# Antibody recognition of a DUF1330 domain-containing protein

The target was a DUF1330 domain-containing protein from Cellvibrionaceae.

Target sequence: MSKNNQPAFLLVCGETTGAPMDPEYVKRSAPIAMQTGLMPIAIGEVGNQVEVLEGELPEGVGFVAIEQFPSMDALKEFYHSEQYQSAIPFRKDSFKINFLAAVDGLSQADLEARAKAAAELVE

Starting antibody Fv, numbered sequentially along each chain: VH: QVQLVESGAEVKKPGSSVKVSCKASGGTYSYLPFSWVRQAPGQGPEWMGGINRNRDETKYAPKFQGRVTITADDFAGTVYMELSSLRSEDTAMYYCAKIFKYLRISPLPVWGKGTTVTVSS VL: QSVLTQPPSVSAAPGQKVTISCSGSSSITGDLSVSWYQQLPGTAPKLLIYDNELRASGIPDRFSGSKSGTSATLGITGLQTGDEADYYCGTLESYGSLVLVFGGGTKLTVL

Computed backbone of the complex, before any changes:
Amino acid sequence: MSKNNQPAFLLVCGETTGAPMDPEYVKRSAPIAMQTGLMPIAIGEVGNQVEVLEGELPEGVGFVAIEQFPSMDALKEFYHSEQYQSAIPFRKDSFKINFLAAVDGLSQADLEARAKAAAELVE
Amino acid sequence: QVQLVESGAEVKKPGSSVKVSCKASGGTYSYLPFSWVRQAPGQGPEWMGGINRNRDETKYAPKFQGRVTITADDFAGTVYMELSSLRSEDTAMYYCAKIFKYLRISPLPVWGKGTTVTVSS
Amino acid sequence: QSVLTQPPSVSAAPGQKVTISCSGSSSITGDLSVSWYQQLPGTAPKLLIYDNELRASGIPDRFSGSKSGTSATLGITGLQTGDEADYYCGTLESYGSLVLVFGGGTKLTVL
């Protein structure tokens, strides 16, 4: 319950189809993205801004993105809104999504608790 | 409801520097990057630069490159703009604003009330 | 000179409509998203329109935006005396640039 007071992150892995982005996707998604405070923090193409250091991405993945929201509630409002859901058909012509995952961020209290726990494990 | 509050008005002499602060109070836009915009009397707004606190990334308009420094204090949620080598032409209202970046879209949906910097001999 | 050109003023009576233009090069207003801001006397600018035609939250539908060729247009119908303000367009300076630029502004007078 207290996790709704820390940021949340939408992790995106996908591939472009080569088709240009449909303006209808932008028209439908931008208002709810603005309302919920979406902030792109990383976007890149594999082999350009994205370097695979170890392992393999799923077959076909051509880009990776990380988008921040002020809370998990804001992220879920964005994704489950009628506005964004109505935009998805227009996204699918340009992007093939391998996965979209919502991840809770860590609060300062979470970070401090993790640091304390780690210090207690060190001999 | 995010609100942006700039520091108080300043009167400066030519050749000096000014440092203006801006603090965002809570809300949906708290994580959006900060932008600084000035507006001289009778003129349109002029974008000076911005900072993305999450990436510690700053960008400056070419006109101000070398005179403006934008920094952030992540713990205080405060952003600073320092303008050096002040001239009378730097007399203006200075605003902080949030920039919404989404695809090719970069509007400024939230603005502070602004603070006056007056440069006079 | 601003890279975005606006008429310096426009006027109309209450209840009428006006348009305010914003022109740039093909690489600016032709290719890039245009936003519009209202600045009431003594206040900070306020976002009205973004991405050429999308209204910001809380903006009534009598404010509209469009773009044709290298010209963006803000339309205001049902003019009210409270609409008397300066209006600015804004966009990126060029494709690939992260620098925002604004027009010189248009003063709207409501008679």

All structures and binding effects described here were computed, and none was measured.

## Heavy-chain N to I at position 54

The first mutant changed N to I at position 54, in heavy-chain CDR-H2. N54 had rested against target M39 and formed a hydrogen bond with target Q68, both strand residues.

The calculation strongly disfavored the edit, and the starting antibody remained the best design so far. No reliable pose emerged for the mutant. Isoleucine cannot hydrogen-bond through its side chain and branches close to the backbone, so lost polar pairing or a poor fit may have been responsible.

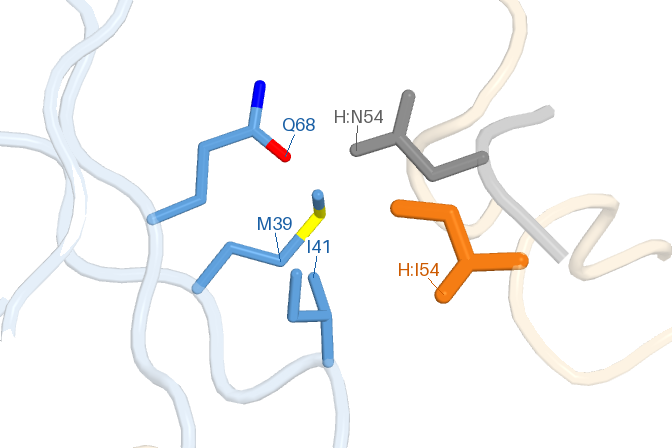
Heavy-chain N to I at position 54, overlaid on the earlier design's pose near target M39, I41 and Q68, with the old side chain gray, the new one orange and target residues blue. The close-ups each come from a single predicted structure, whose polar contacts are dashed; the discussion ignores those that don't recur across predictions.

## Heavy-chain Y to L at position 102

In heavy-chain CDR-H3, the next edit was Y to L at position 102. Y102 had lain against target S29, A30 and A33 on a helix and L38 in the following loop, and had hydrogen-bonded to S29.

This edit was predicted to destabilize the complex greatly and was dropped. The mutant could not be placed on the target with confidence. Leucine is hydrophobic but lacks the reach, flat face and hydroxyl of tyrosine, which probably helped one side chain engage all these residues.

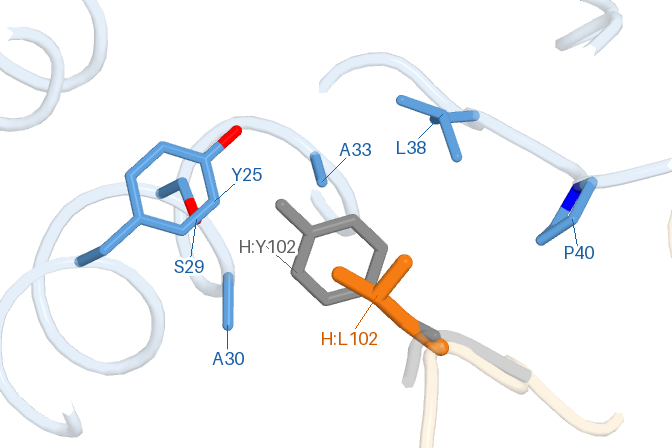
Heavy-chain Y to L at position 102, with target Y25, S29, A30, A33, L38 and P40.

## Heavy-chain K to R at position 101

The neighboring CDR-H3 residue was changed from K to R at position 101. Heavy-chain K101 had only grazed target P40.

The calculation favored this mutant, which became the best design so far. R101 also just brushed P40. Elsewhere, heavy-chain Y31 gained contact with target G37 and a hydrogen bond to the backbone of target L38, while heavy-chain T28 lost contact with target T36. Arginine keeps the positive charge and offers more hydrogen-bond donors, so it may have adjusted the binding loops indirectly. Its own contacts did not explain the gain.

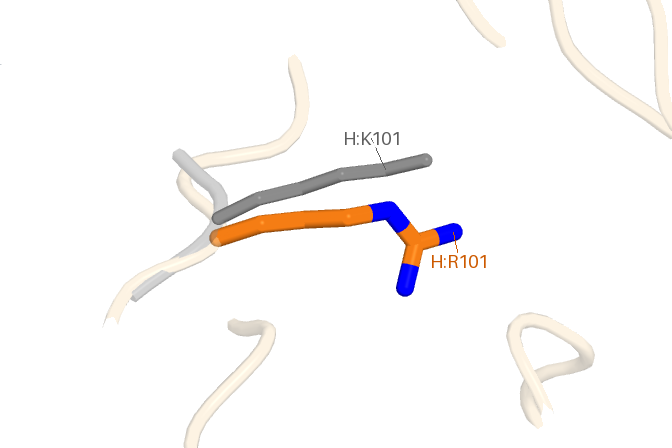
Heavy-chain K to R at position 101, with no target residue near enough to be drawn.

## Heavy-chain F to L at position 100

With R101 carried forward, CDR-H3 was edited from F to L at position 100. The ring of heavy-chain F100 had sat against A33 and M34 of the target helix.

A large destabilization was predicted, so F100 stayed. The modelled complex was too uncertain for contacts to be assigned. Aromatic rings pair well with methionine, and the smaller, nonplanar leucine probably could not cover the same surface.

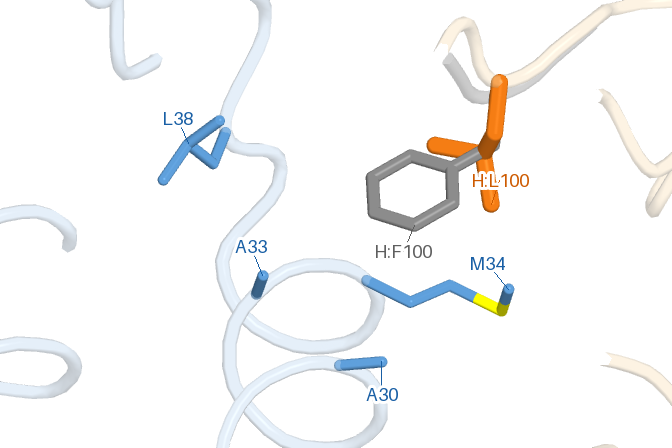
Heavy-chain F to L at position 100, overlaid on the earlier design's pose beside target A30, A33, M34 and L38.

## Heavy-chain L to G at position 103

Another CDR-H3 mutant changed L to G at position 103. In the best design so far, heavy-chain L103 had touched a hydrophobic patch formed by target M21, Y25 and V26.

The edit was heavily disfavored by the calculation and was not kept. G103 made no lasting contact with the target. Heavy-chain Y31 lost its interactions with target G37 and L38, although heavy-chain P109 gained contact with target M34. Removing the side chain likely left the patch uncovered, and glycine may also have loosened the loop.

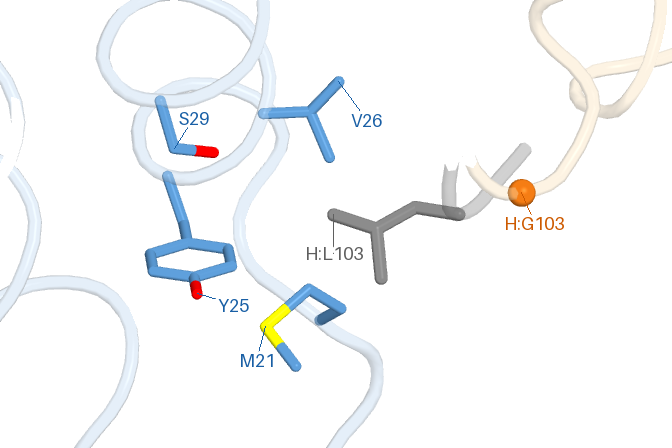
Heavy-chain L to G at position 103, with target M21, Y25, V26 and S29.

## Heavy-chain L to V at position 32

In CDR-H1, the edit was L to V at position 32. Heavy-chain L32 had leaned on target M39.

Valine was predicted to destabilize the complex, and leucine was retained. V32 still reached M39, and heavy-chain N54 gained contact with target I41. However, heavy-chain Y29 no longer packed against target M34, and heavy-chain Y31 lost its contact and backbone hydrogen bond with target G37. The shorter side chain may have preserved its own contact at the cost of shifting its neighbors.

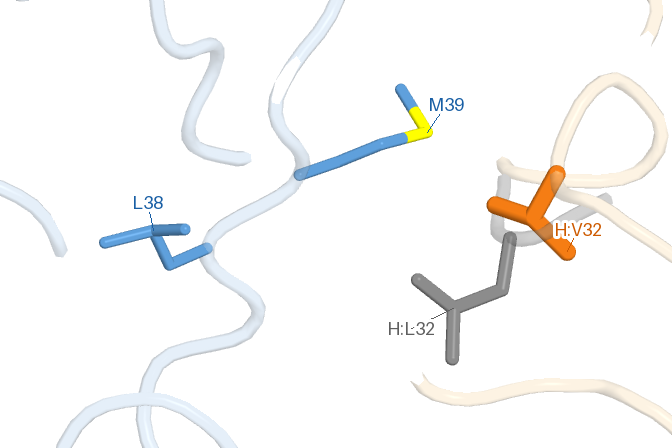
Heavy-chain L to V at position 32, with target L38 and M39.

## Light-chain Y to A at position 50

A light-chain framework residue was changed from Y to A at position 50. Y50 had pressed against target M34, the methionine also contacted by heavy-chain F100.

The calculation disfavored this mutant by a wide margin, leaving the best design so far unchanged. A50 made only glancing contact with M34. Heavy-chain Y31 gained contact with target Q68 but lost its hydrogen bond to the backbone of target L38. A methyl group probably could not replace the ring as a wall around the methionine.

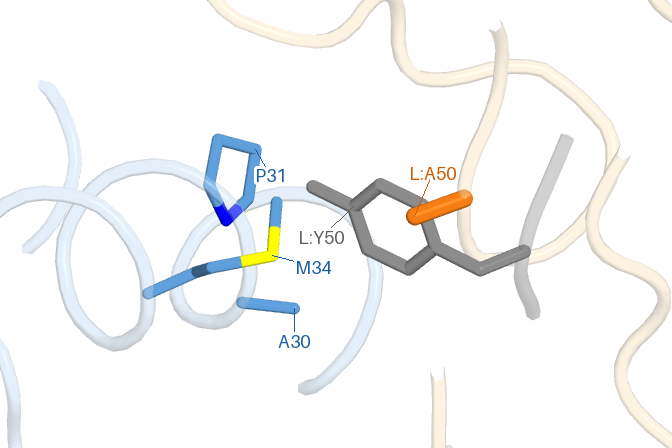
Light-chain Y to A at position 50, with target A30, P31 and M34.

## Heavy-chain F to Y at position 100

The next edit, F to Y at position 100, added a hydroxyl to the heavy-chain ring that had contacted target A33 and M34.

It was predicted to destabilize the complex severely and was discarded. As with leucine here, no dependable pose was found. The hydroxyl may have been crowded or buried without a partner. Together, the two mutants suggested a closely fitted, nonpolar site for which aromatic character alone was insufficient.

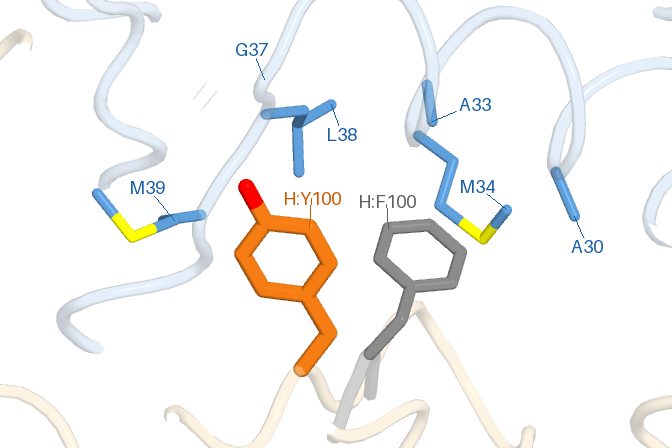
Heavy-chain F to Y at position 100, with target A30, A33, M34, G37, L38 and M39.

## Heavy-chain Y to L at position 102, alongside R101

The edit Y to L at position 102 was now made in the design carrying R101. Heavy-chain Y102 still hydrogen-bonded to target S29 and lay against S29, A30, A33 and L38.

Once more the calculation strongly disfavored leucine, and Y102 was kept. The mutant's placement was again uncertain. The neighboring arginine apparently could not compensate for the missing ring and hydroxyl.

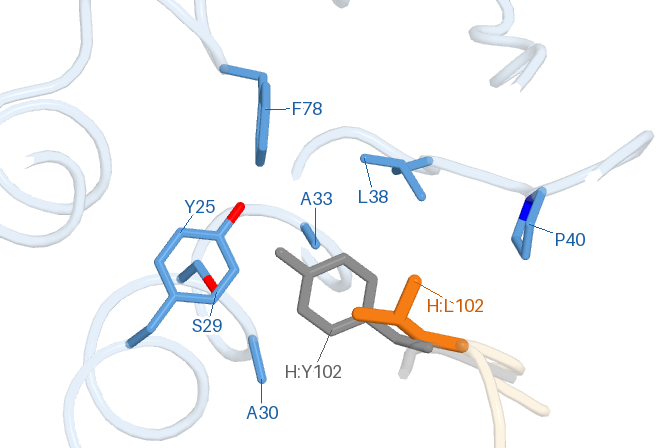
Heavy-chain Y to L at position 102, with target Y25, S29, A30, A33, L38, P40 and F78.

## Heavy-chain P to A at position 107

Farther along CDR-H3, a mutant changed P to A at position 107. Heavy-chain P107 had made only marginal contact with target M34.

This edit was predicted to stabilize the complex, and the mutant carrying R101 and A107 became the best design so far. A107 had no persistent target contact, but CDR-H1 rearranged its interactions. Heavy-chain T28 regained target T36, Y29 reached target G37, and Y31 gained target P7 while giving up G37 and L38. Releasing proline's backbone constraint may have let the loops settle differently, although the contacts did not establish a cause.

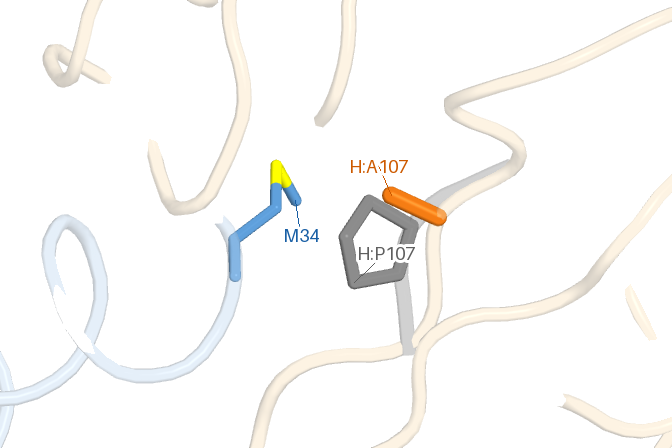
Heavy-chain P to A at position 107, with target M34.

## Heavy-chain L to W at position 103

On this new background, the edit was L to W at position 103. Heavy-chain L103 had covered target M21, Y25 and V26.

Predicted stability was essentially unchanged, so leucine stayed. W103 kept all these contacts and extended to target F95, while heavy-chain Y102 gained target V26. Taken with the glycine mutant, this suggested that the patch needed hydrophobic cover and had room for a large ring, but did not reward the extra bulk.

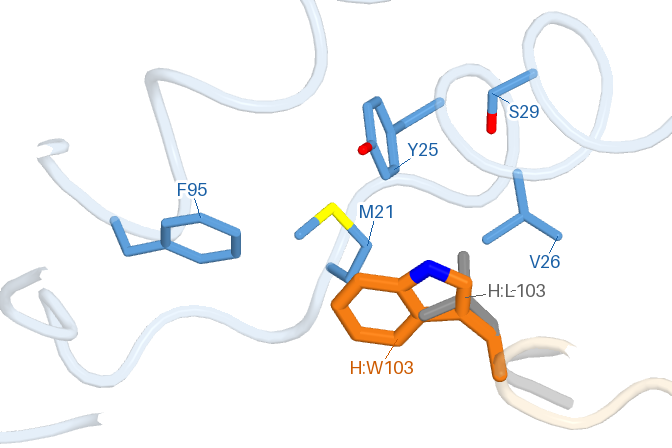
Heavy-chain L to W at position 103, with target M21, Y25, V26, S29 and F95.

## Heavy-chain Y to I at position 102

Another mutant changed Y to I at position 102, replacing the heavy-chain residue that had spanned target S29, A30, A33 and L38.

The calculation predicted a marked destabilization, and the edit was set aside. I102 retained only L38, losing the helix contacts and the hydrogen bond to S29. Heavy-chain L103 also lost target V26. Like leucine, isoleucine seemed too short to bridge the helix and loop. Neither replacement separated the value of the ring from that of its hydroxyl.

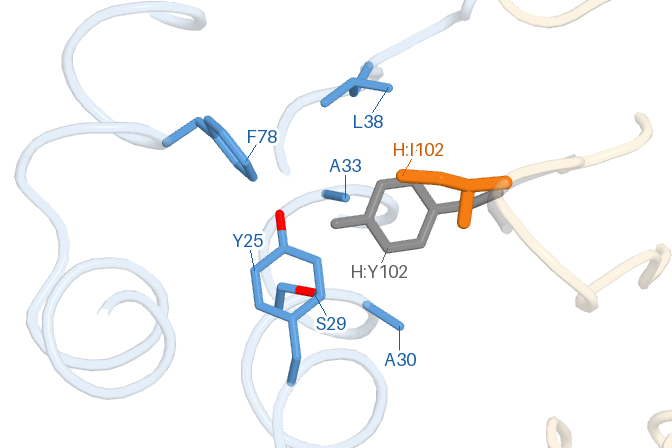
Heavy-chain Y to I at position 102, with target Y25, S29, A30, A33, L38 and F78.

## Heavy-chain Y to E at position 31

In CDR-H1, the next edit was Y to E at position 31. Heavy-chain Y31 had rested against target P7, Q68 and P70.

The calculation neither favored nor disfavored the mutant appreciably, and the best design so far stood. E31 exchanged the ring's packing for a hydrogen bond to Q68. Heavy-chain Y29 lost contact with target G37 and its hydrogen bond to the backbone of target M34. The new polar interaction may have offset these losses, or the lost contacts may have contributed little.

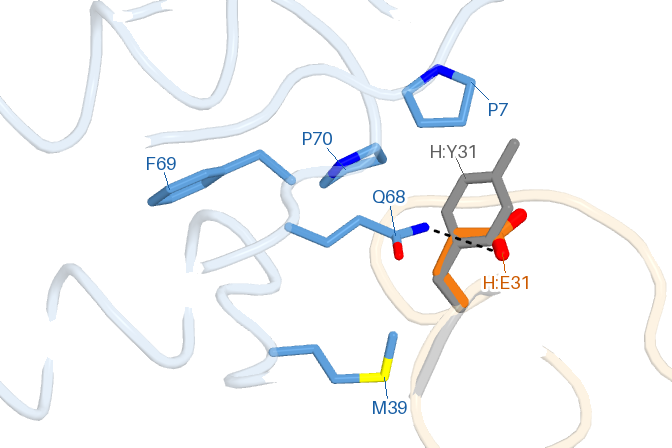
Heavy-chain Y to E at position 31, with target P7, M39, Q68, F69 and P70.

## Heavy-chain R to E at position 104

A charge in CDR-H3 was reversed by changing R to E at position 104. Heavy-chain R104 had only skimmed target P23 and V26.

Little change in stability was predicted, and the edit was not carried forward. E104 formed no consistent target contact, and heavy-chain I105 lost contact with target V26. Position 104 probably faced mostly solvent, where either charge could be accommodated.

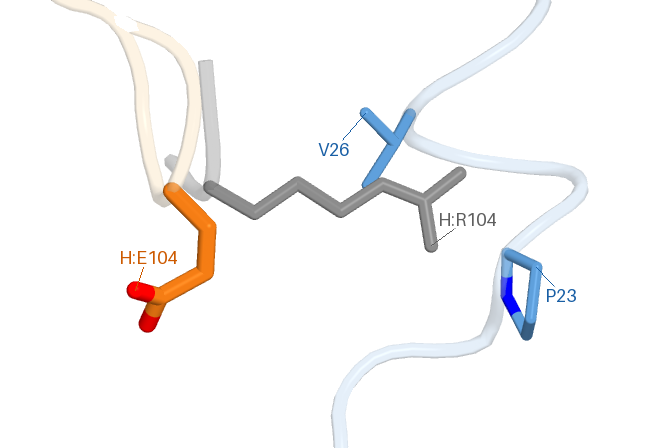
Heavy-chain R to E at position 104, with target P23 and V26.

## Light-chain Y to V at position 50

The light-chain framework was edited from Y to V at position 50, where the tyrosine had flanked target M34.

Valine was disfavored by the calculation, so Y50 remained. V50 still packed against M34, but heavy-chain I105 lost target V26. The predicted penalty was smaller than for alanine, though the two were made on different backgrounds. This was consistent with valine supplying part of the cover that the ring gave the methionine.

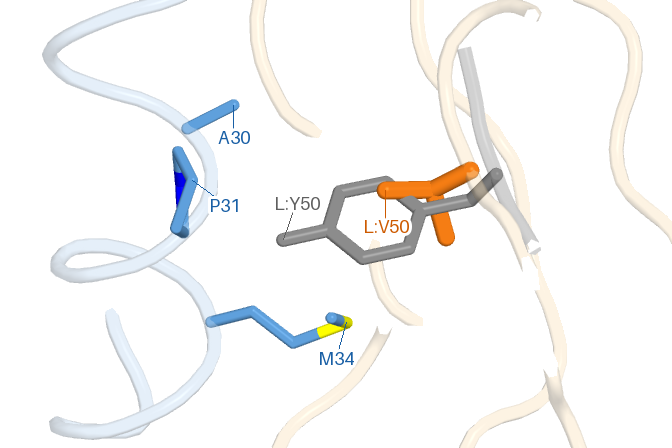
Light-chain Y to V at position 50, with target A30, P31 and M34.

## The resulting design and the target's preferences

The best design overall carried two heavy-chain edits, K to R at position 101 and P to A at position 107. The calculation strongly favored it over the starting antibody, and its interface was predicted with moderate confidence.

Final sequence: VH: QVQLVESGAEVKKPGSSVKVSCKASGGTYSYLPFSWVRQAPGQGPEWMGGINRNRDETKYAPKFQGRVTITADDFAGTVYMELSSLRSEDTAMYYCAKIFRYLRISALPVWGKGTTVTVSS VL: QSVLTQPPSVSAAPGQKVTISCSGSSSITGDLSVSWYQQLPGTAPKLLIYDNELRASGIPDRFSGSKSGTSATLGITGLQTGDEADYYCGTLESYGSLVLVFGGGTKLTVL

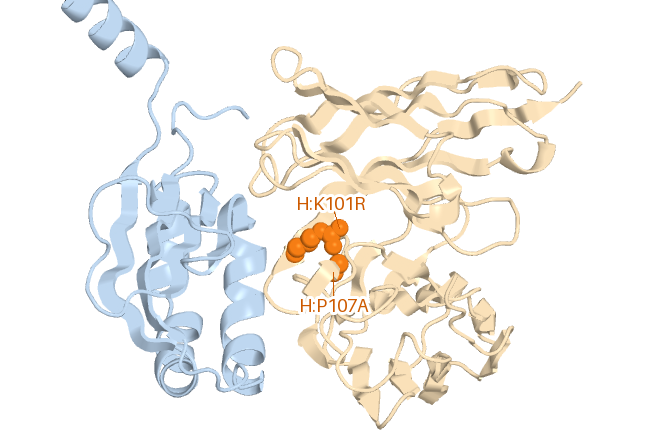
The whole final complex, with the target pale blue, the antibody pale orange and side chains that differ from the start as orange spheres.

The predictions favored close, largely hydrophobic cover of the target helix. Target M34 was surrounded by heavy-chain Y29 and F100 and light-chain L47 and Y50. Phenylalanine was preferred at heavy-chain position 100, and tyrosine at light-chain position 50. Heavy-chain position 102 called for tyrosine to bridge target S29 and L38, while position 103 needed a substantial hydrophobic side chain, leucine or tryptophan, over target M21, Y25 and V26.

On the target strands, the predictions favored heavy-chain L32 against M39 and heavy-chain N54 hydrogen-bonded to Q68. Heavy-chain R55 bonded to the backbone of target I41, and light-chain L54 contacted target K27 and P31, but neither was varied.

The calculation argued against replacing the aromatic anchors with aliphatic residues, adding a hydroxyl at heavy-chain position 100, trimming heavy-chain L32 or L103, or putting isoleucine in place of heavy-chain N54. Heavy-chain positions 31 and 104 tolerated glutamate without benefit. The predicted gains came from R101 and A107, heavy-chain residues that had little direct contact with the target and left the anchoring side chains intact.